The surface this antibody covers is a patch of strands and loops, rich in glycine and other small residues, with a few charged and polar side chains and an exposed proline. It belongs to mannose-6-phosphate isomerase, a cupin-superfamily protein from Thiohalomonas denitrificans; the chain used may be only one domain. The heavy chain (HC) and light chain (LC) are each numbered sequentially from 1. All structures here are computed models, and each binding change reflects how a structure prediction model scores that variant's interface, not a laboratory measurement.

Target: MRTYTIMPENGFHVLGKSDRSEAATMVLEAGETTGGADNRHSGSDQWLYVLQGSGEATVGDASVGLTPGMLLLIEAGETHQVSASPDGPLQTLNFYAPPAY

Starting antibody, the first baseline: VH: EVQLQESGPSLVKPSQTLSLTCSVTGDSISSYSWSWIRKFPGNKLEYMGYIAVLGWTIYHPSLKSRISITRDTSKNQYYLQLNSVTTEDTATYYCARNRLRYWGQGTSVTVSS VL: DIVLTQSPATLSVTPGDSVSLSCRASQSISSSLHWYQQKSHESPRLLIKYASELASGIPSRFSGSGSGTDFTLSINSVETEDFGMYFCQQDYGSYRTFGGGTKLEIK

Predicted structure:
Amino acid sequence: MRTYTIMPENGFHVLGKSDRSEAATMVLEAGETTGGADNRHSGSDQWLYVLQGSGEATVGDASVGLTPGMLLLIEAGETHQVSASPDGPLQTLNFYAPPAY
Amino acid sequence: EVQLQESGPSLVKPSQTLSLTCSVTGDSISSYSWSWIRKFPGNKLEYMGYIAVLGWTIYHPSLKSRISITRDTSKNQYYLQLNSVTTEDTATYYCARNRLRYWGQGTSVTVSS
Amino acid sequence: DIVLTQSPATLSVTPGDSVSLSCRASQSISSSLHWYQQKSHESPRLLIKYASELASGIPSRFSGSGSGTDFTLSINSVETEDFGMYFCQQDYGSYRTFGGGTKLEIK
């Protein structure tokens, strides 16, 4: 059994992983945009949970507004991009199945 | 299939406000983010800004003091307002869905006295 | 502010030639680079998204490559309908920008 305290810091930080899954935090500064190294994870699903802040996710050609408490599934191979609103940072907790990093 | 159509004046006098409407069919505008782009004489494109799904906006820094992008989800329309225009604002104006796969036909606007 | 520099400004070719168009970013933008074609009196048309993904309905003679700062659009065996302007566009930064364009014209 392993436990982790969620202390989001700017940027992408892996919290821990097993052979089957991986957990990470991602904090985007106001107006910052990211979508991973190549804007997709060809072998992993990504679950993105919004801890604080607001933003927008684009997956393929579709967009959704991000607000605290939302859980978004990005399936393996889907292109994606995540942006923080201009009003403040976006803090997310992410799970990859299997590990992506 | 989503379709976008720009509408508004083709001639605006200097110092006035340019107001354009983009009418969208085939999608709900509340489900996407929406952009305004313009093409100057000389074939240069400028990304003017967009309105996000949650309603916040991002504008080109050079326009930030005089641009406004708004929407009316009940009419499935979004709008460009550009204040204090000069002849340098003469361009073809396009509305587009964010990711720029779908564009309107463009509307030519001349700023002249 | 992310500047996209396209080269050459003009490329004159004969139909059947194969060509490559360059787009260079002032900083790394990962793969957040998209290519558009615009013919006279038409709206821009998306060709390539995310540097290398061919957009729906675009002929396979178009292809894209690159990541980071250097990107290329290739047209294998140019056809007469391919003449026009080509633009790159990035959406990595806080706001989106276009390159200055490359005009593909008949020799």

What happens with HC R101Y + LC D91E, one change in each chain's third CDR loop? In the baseline, HC Arg101 only grazes target Asp61, while LC Asp91 hydrogen-bonds to target Gln81 through both backbone and side chain. The pair ranks better and becomes the new baseline. HC Tyr101 now rests against Asp61; LC Glu91 lies on Ala37, pairs with it backbone to backbone, and keeps its own backbone bond to Gln81. The added contacts may help, but the two changes can't be separated.

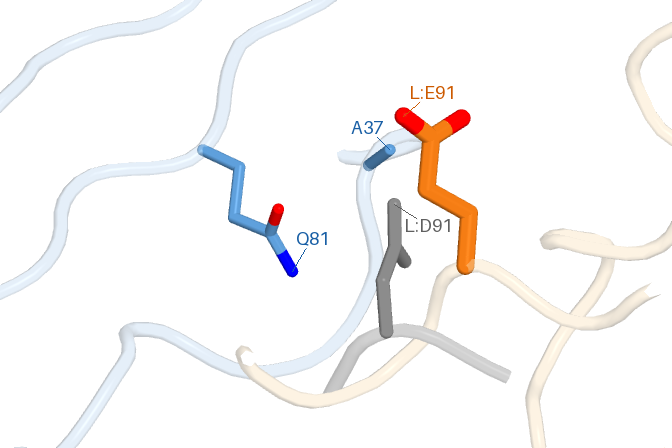
LC D91E near target Ala37 and Gln81, with the old side chain gray, the new one orange and target residues blue. The close-ups each come from a single predicted structure, whose polar contacts are dashed; the discussion ignores those that don't recur across predictions.

Can a greasy side chain replace a charged one in HC R99L? HC Arg99, in CDR-H3, contacts target Thr58, hydrogen-bonds to the backbone of Gly60 and forms a salt bridge with Asp61. This design ranks far worse, so the baseline stays. HC Leu99 still touches Thr58 but has neither polar link, probably because leucine has no charge or hydrogen-bonding group to offer.

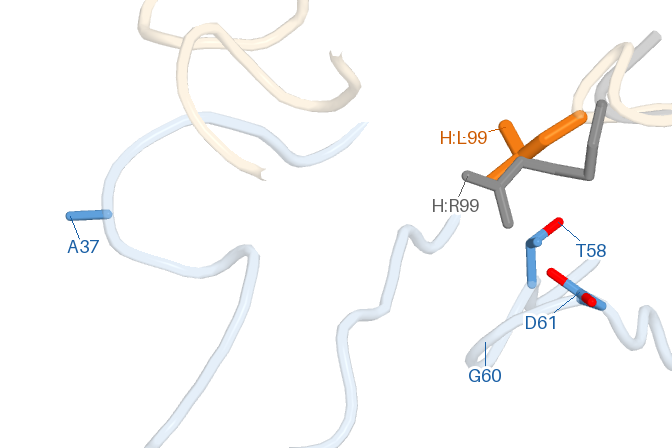
HC R99L with target Ala37, Thr58, Gly60 and Asp61.

Does trimming one methyl group matter in HC T57S? HC Thr57, in CDR-H2, makes only marginal contact with target Pro86. The change is predicted to be beneficial, and the baseline now carries it. Yet HC Ser57 touches Pro86 just as lightly. Some contacts shift elsewhere, including new LC hydrogen bonds to Gly35 and Thr33, but nothing at the site itself explains the gain.

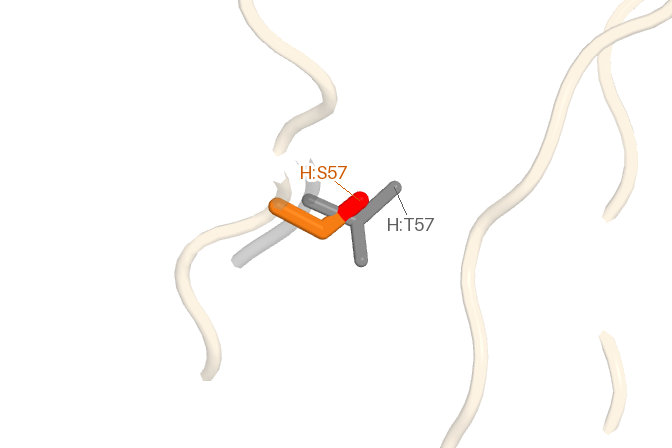
HC T57S, with no target residue close enough to be drawn.

What do two ring-bearing side chains do in HC L54H + LC R96F? HC Leu54, in CDR-H2, sits against target Gly65; LC Arg96, in CDR-L3, has slight contact with Gln81. Together they rank far worse, and the baseline is kept. Neither new side chain is placed with confidence. Histidine's greater polarity may suit leucine's spot poorly, but the share owed to each change is unknown.

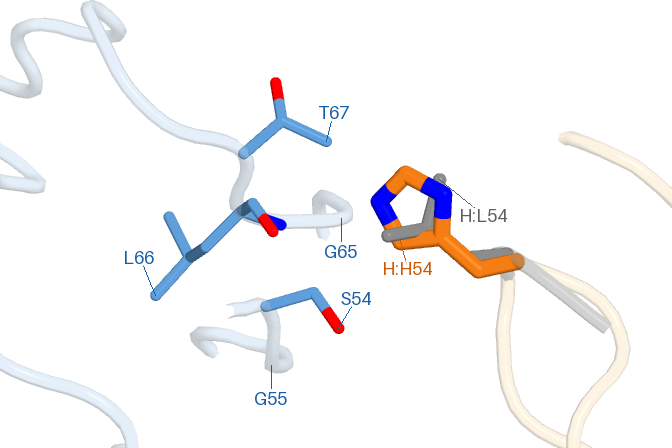
HC L54H with target Ser54, Gly55, Gly65, Leu66 and Thr67.

How does an aromatic ring fare at the light-chain position already altered, in LC E91Y? LC Glu91 touches target Ala37, pairs with its backbone, and bonds to Gln81 through its own backbone. The design is expected to reduce affinity, so the baseline is unchanged. LC Tyr91 still covers Ala37, but both backbone hydrogen bonds are gone. Tyrosine's bulk may disturb the loop's fit.

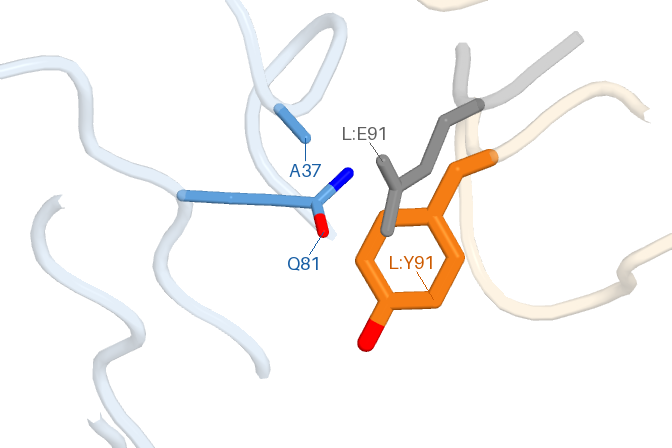
LC E91Y with target Ala37 and Gln81.

What if a long charged chain and a smaller greasy one arrive together, as HC S57K + LC Y92L? HC Ser57 just reaches target Pro86, while LC Tyr92, in CDR-L3, lies across Gly35 and Gly36. This pair ranks far worse and is dropped. HC Lys57 finds no lasting partner, and LC Leu92 only brushes Gly35. Losing the broad aromatic face over the glycines may contribute, though the pairing hides which change costs more.

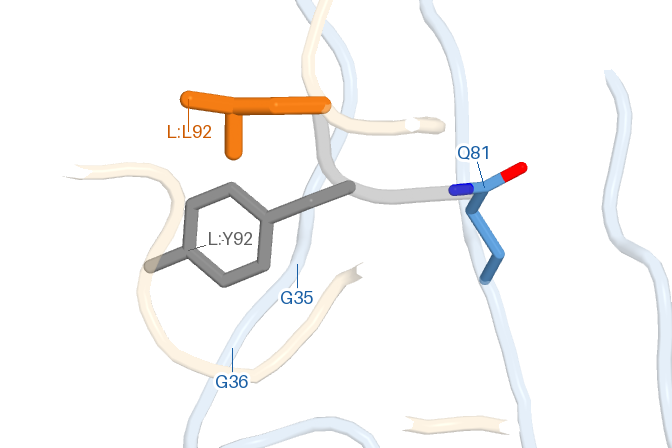
LC Y92L with target Gly35, Gly36 and Gln81.

Would a larger ring on one chain and an acid on the other, HC L54F + LC Y50D, suit the surface? HC Leu54 covers target Gly65. LC Tyr50, in CDR-L2, contacts Ala37, Asp38 and Thr79, and hydrogen-bonds to Thr79. The combination ranks worse, leaving the baseline in place. HC Phe54 reaches both Gly65 and Leu66, but LC Asp50 has only faint contact with Arg40 and Thr79. The small acid probably can't replace tyrosine's coverage; even so, the result belongs to the pair.

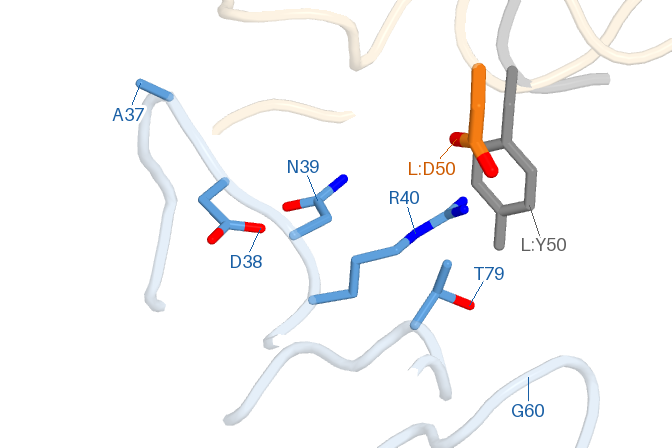
LC Y50D with target Ala37, Asp38, Asn39, Arg40, Gly60 and Thr79.

Can the charge be reversed with LC E91R? As before, LC Glu91 contacts and pairs with target Ala37 and bonds to Gln81 through its backbone. The change is predicted to be deleterious and isn't carried forward. LC Arg91 keeps the Gln81 bond but loses Ala37 entirely, and the salt bridge from LC Lys49 to Asp61 also disappears. A longer, positively charged side chain seems a poor substitute here.

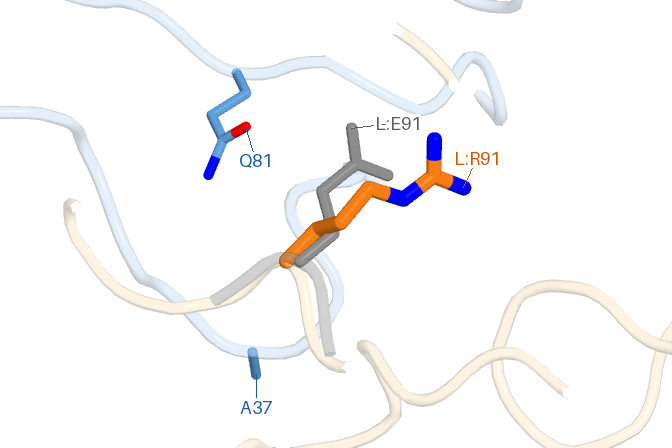
LC E91R with target Ala37 and Gln81.

Does a positive charge near an acidic residue help, as in LC S30K? LC Ser30, in CDR-L1, hydrogen-bonds to target Asp38. Affinity is expected to fall, and the baseline holds. LC Lys30 comes only loosely near Asp38, with no salt bridge modelled. Opposite charges alone evidently aren't enough; the compact serine may simply fit better.

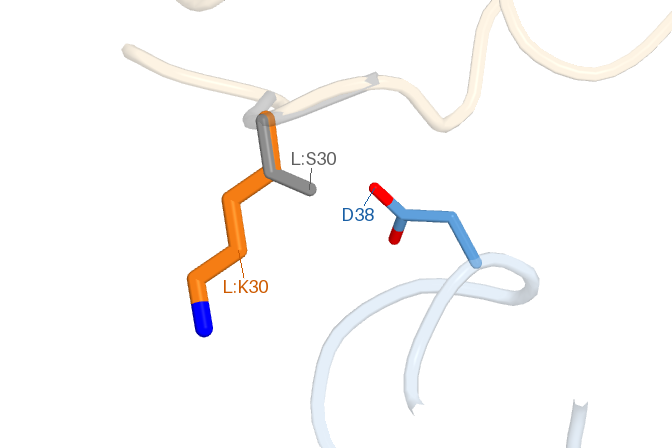
LC S30K with target Asp38.

What follows from shrinking a large ring and removing a hydroxyl, in HC W56T + LC S32V? HC Trp56, in CDR-H2, spreads over target Gly55, Glu56, Ser85 and Pro86. LC Ser32, in CDR-L1, touches Gly36 and hydrogen-bonds to Asp38 and to the backbones of Ala37 and Asp38. The design ranks far worse and goes no further. Neither replacement is reliably placed. Threonine has far less surface than tryptophan, and valine can't hydrogen-bond through its side chain; either loss could matter.

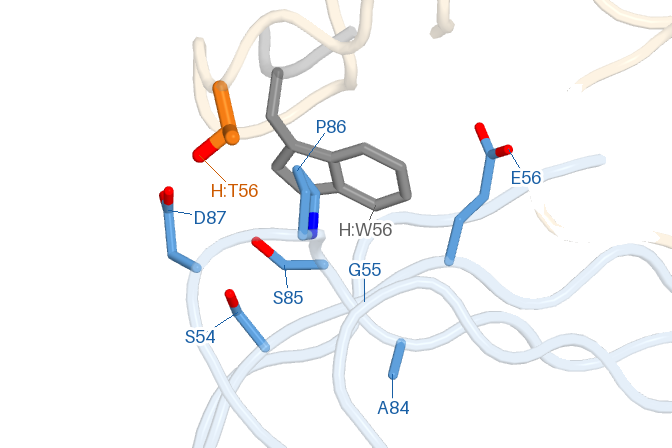
HC W56T with target Ser54, Gly55, Glu56, Ala84, Ser85, Pro86 and Asp87.

Is a smaller polar ring acceptable in LC E91H? LC Glu91's contacts are still those with target Ala37 and its backbone bond to Gln81. Once scored, the design ranks worse than the baseline, which remains. LC His91 retains its Ala37 contacts and reaches Gln81 through its side chain instead, while LC Ser94 loses its hydrogen bonds to Thr33. The local contacts look similar, so they explain the drop only partly.

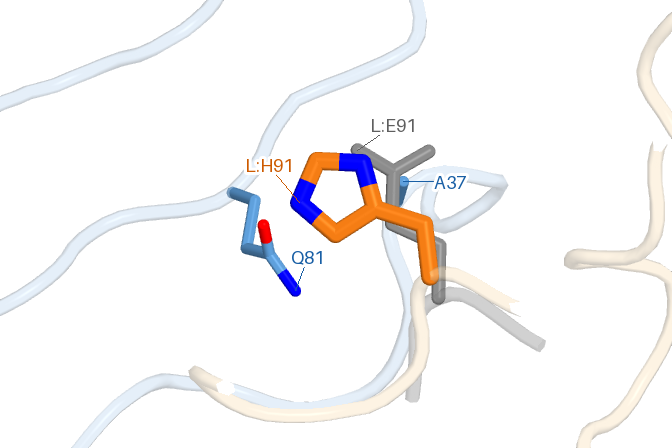
LC E91H with target Ala37 and Gln81.

Does a still larger ring improve on tyrosine in HC Y101W? HC Tyr101, in CDR-H3, rests against target Asp61. The change is predicted to be neutral, and the baseline stays. HC Trp101 rests on Asp61 too, so the two aromatic rings may be interchangeable here.

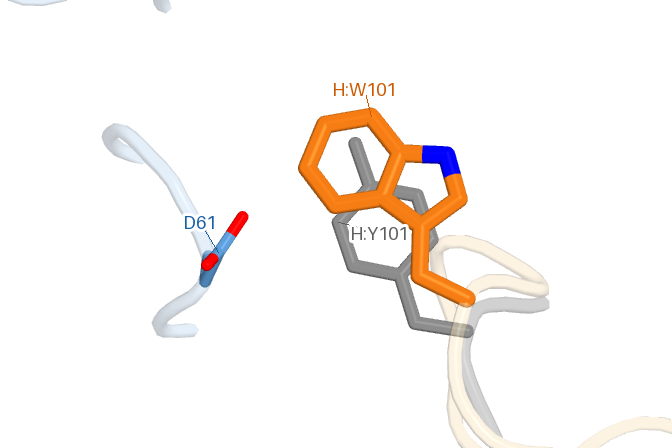
HC Y101W with target Asp61.

Can a glycine take on a side chain in LC G93L? LC Gly93, in CDR-L3, pairs backbone to backbone with target Gly35. This design ranks worse and is set aside. LC Leu93 makes no steady contact with the target, and the Gly35 pairing is gone. The likely culprit is bulk where glycine had none.

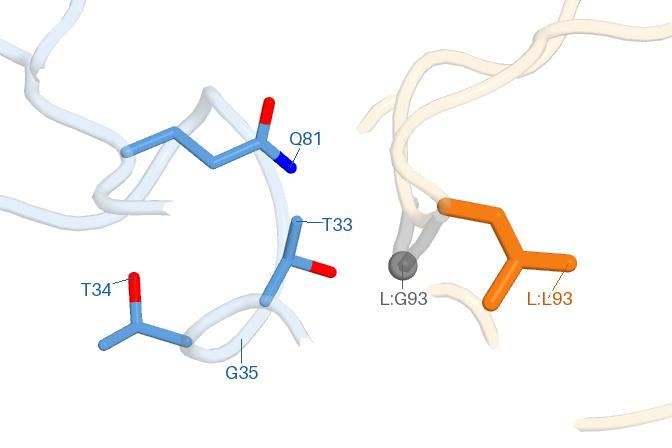
LC G93L with target Thr33, Thr34, Gly35 and Gln81.

What does a broad ring do in place of a small hydroxyl in LC S94W? LC Ser94, in CDR-L3, hydrogen-bonds to target Thr33 and to the backbones of Gly31 and Thr33. The swap is expected to reduce affinity, so the baseline is kept. LC Trp94 does lie against Thr33, but the hydrogen bonds are lost, and surface contact may not repay them.

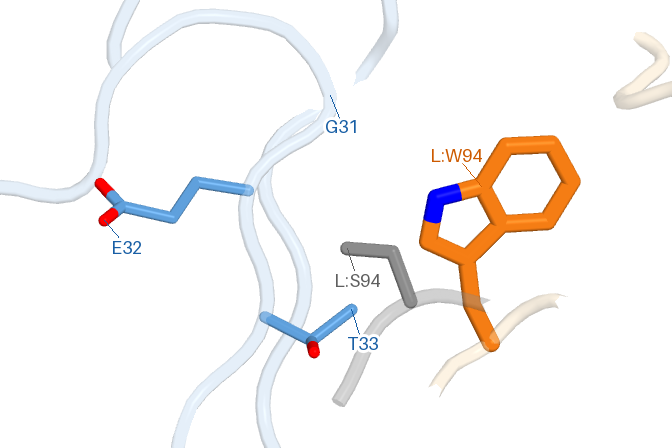
LC S94W with target Gly31, Glu32 and Thr33.

Does moving a branch within a greasy side chain matter in HC I58L? HC Ile58, in CDR-H2, sits on target Pro86. The design ranks better and becomes the baseline. HC Leu58 covers both Pro86 and Gly31; with size and polarity nearly unchanged, its different shape probably allows the extra contact.

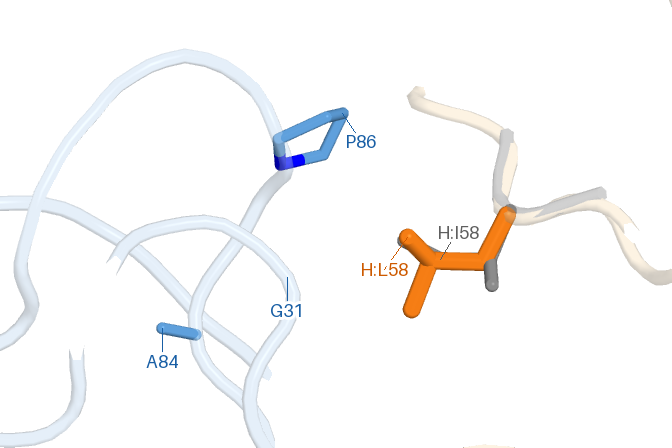
HC I58L with target Gly31, Ala84 and Pro86.

That last design is the overall best. It combines HC T57S + HC I58L + HC R101Y + LC D91E, and ranks far better than the starting antibody, with moderate confidence in its modelled interface.

Final antibody: VH: EVQLQESGPSLVKPSQTLSLTCSVTGDSISSYSWSWIRKFPGNKLEYMGYIAVLGWSLYHPSLKSRISITRDTSKNQYYLQLNSVTTEDTATYYCARNRLYYWGQGTSVTVSS VL: DIVLTQSPATLSVTPGDSVSLSCRASQSISSSLHWYQQKSHESPRLLIKYASELASGIPSRFSGSGSGTDFTLSINSVETEDFGMYFCQQEYGSYRTFGGGTKLEIK

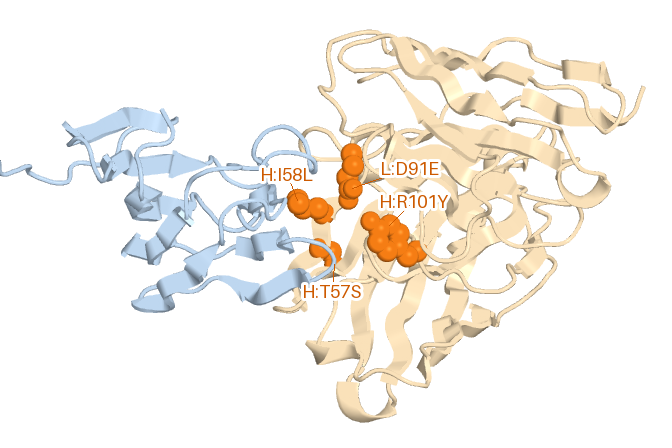
The whole final complex, target pale blue and binder pale orange, with the side chains that differ from the start as orange spheres.

What, then, does this target want from a binder? The predictions favor HC Arg99 for its polar reach to Thr58 and Gly60, an aromatic ring at HC 101 beside Asp61, and leucine at HC 58 over Pro86 and Gly31. On the light chain, they favor glutamate at 91 over aspartate (tested only alongside HC R101Y), and over tyrosine, arginine or histidine. They also favor small residues at LC 30, 93 and 94, where lysine, leucine and tryptophan respectively rank worse. Keeping HC Leu54 and Trp56, and LC Tyr50, Ser32 and Tyr92, looks prudent, though these were tested only in pairs. HC Ser57 helps for reasons the contacts don't show. Above all, avoid trading a hydrogen bond near the glycine-rich loop for bulk, or assuming that an opposite charge will find its partner.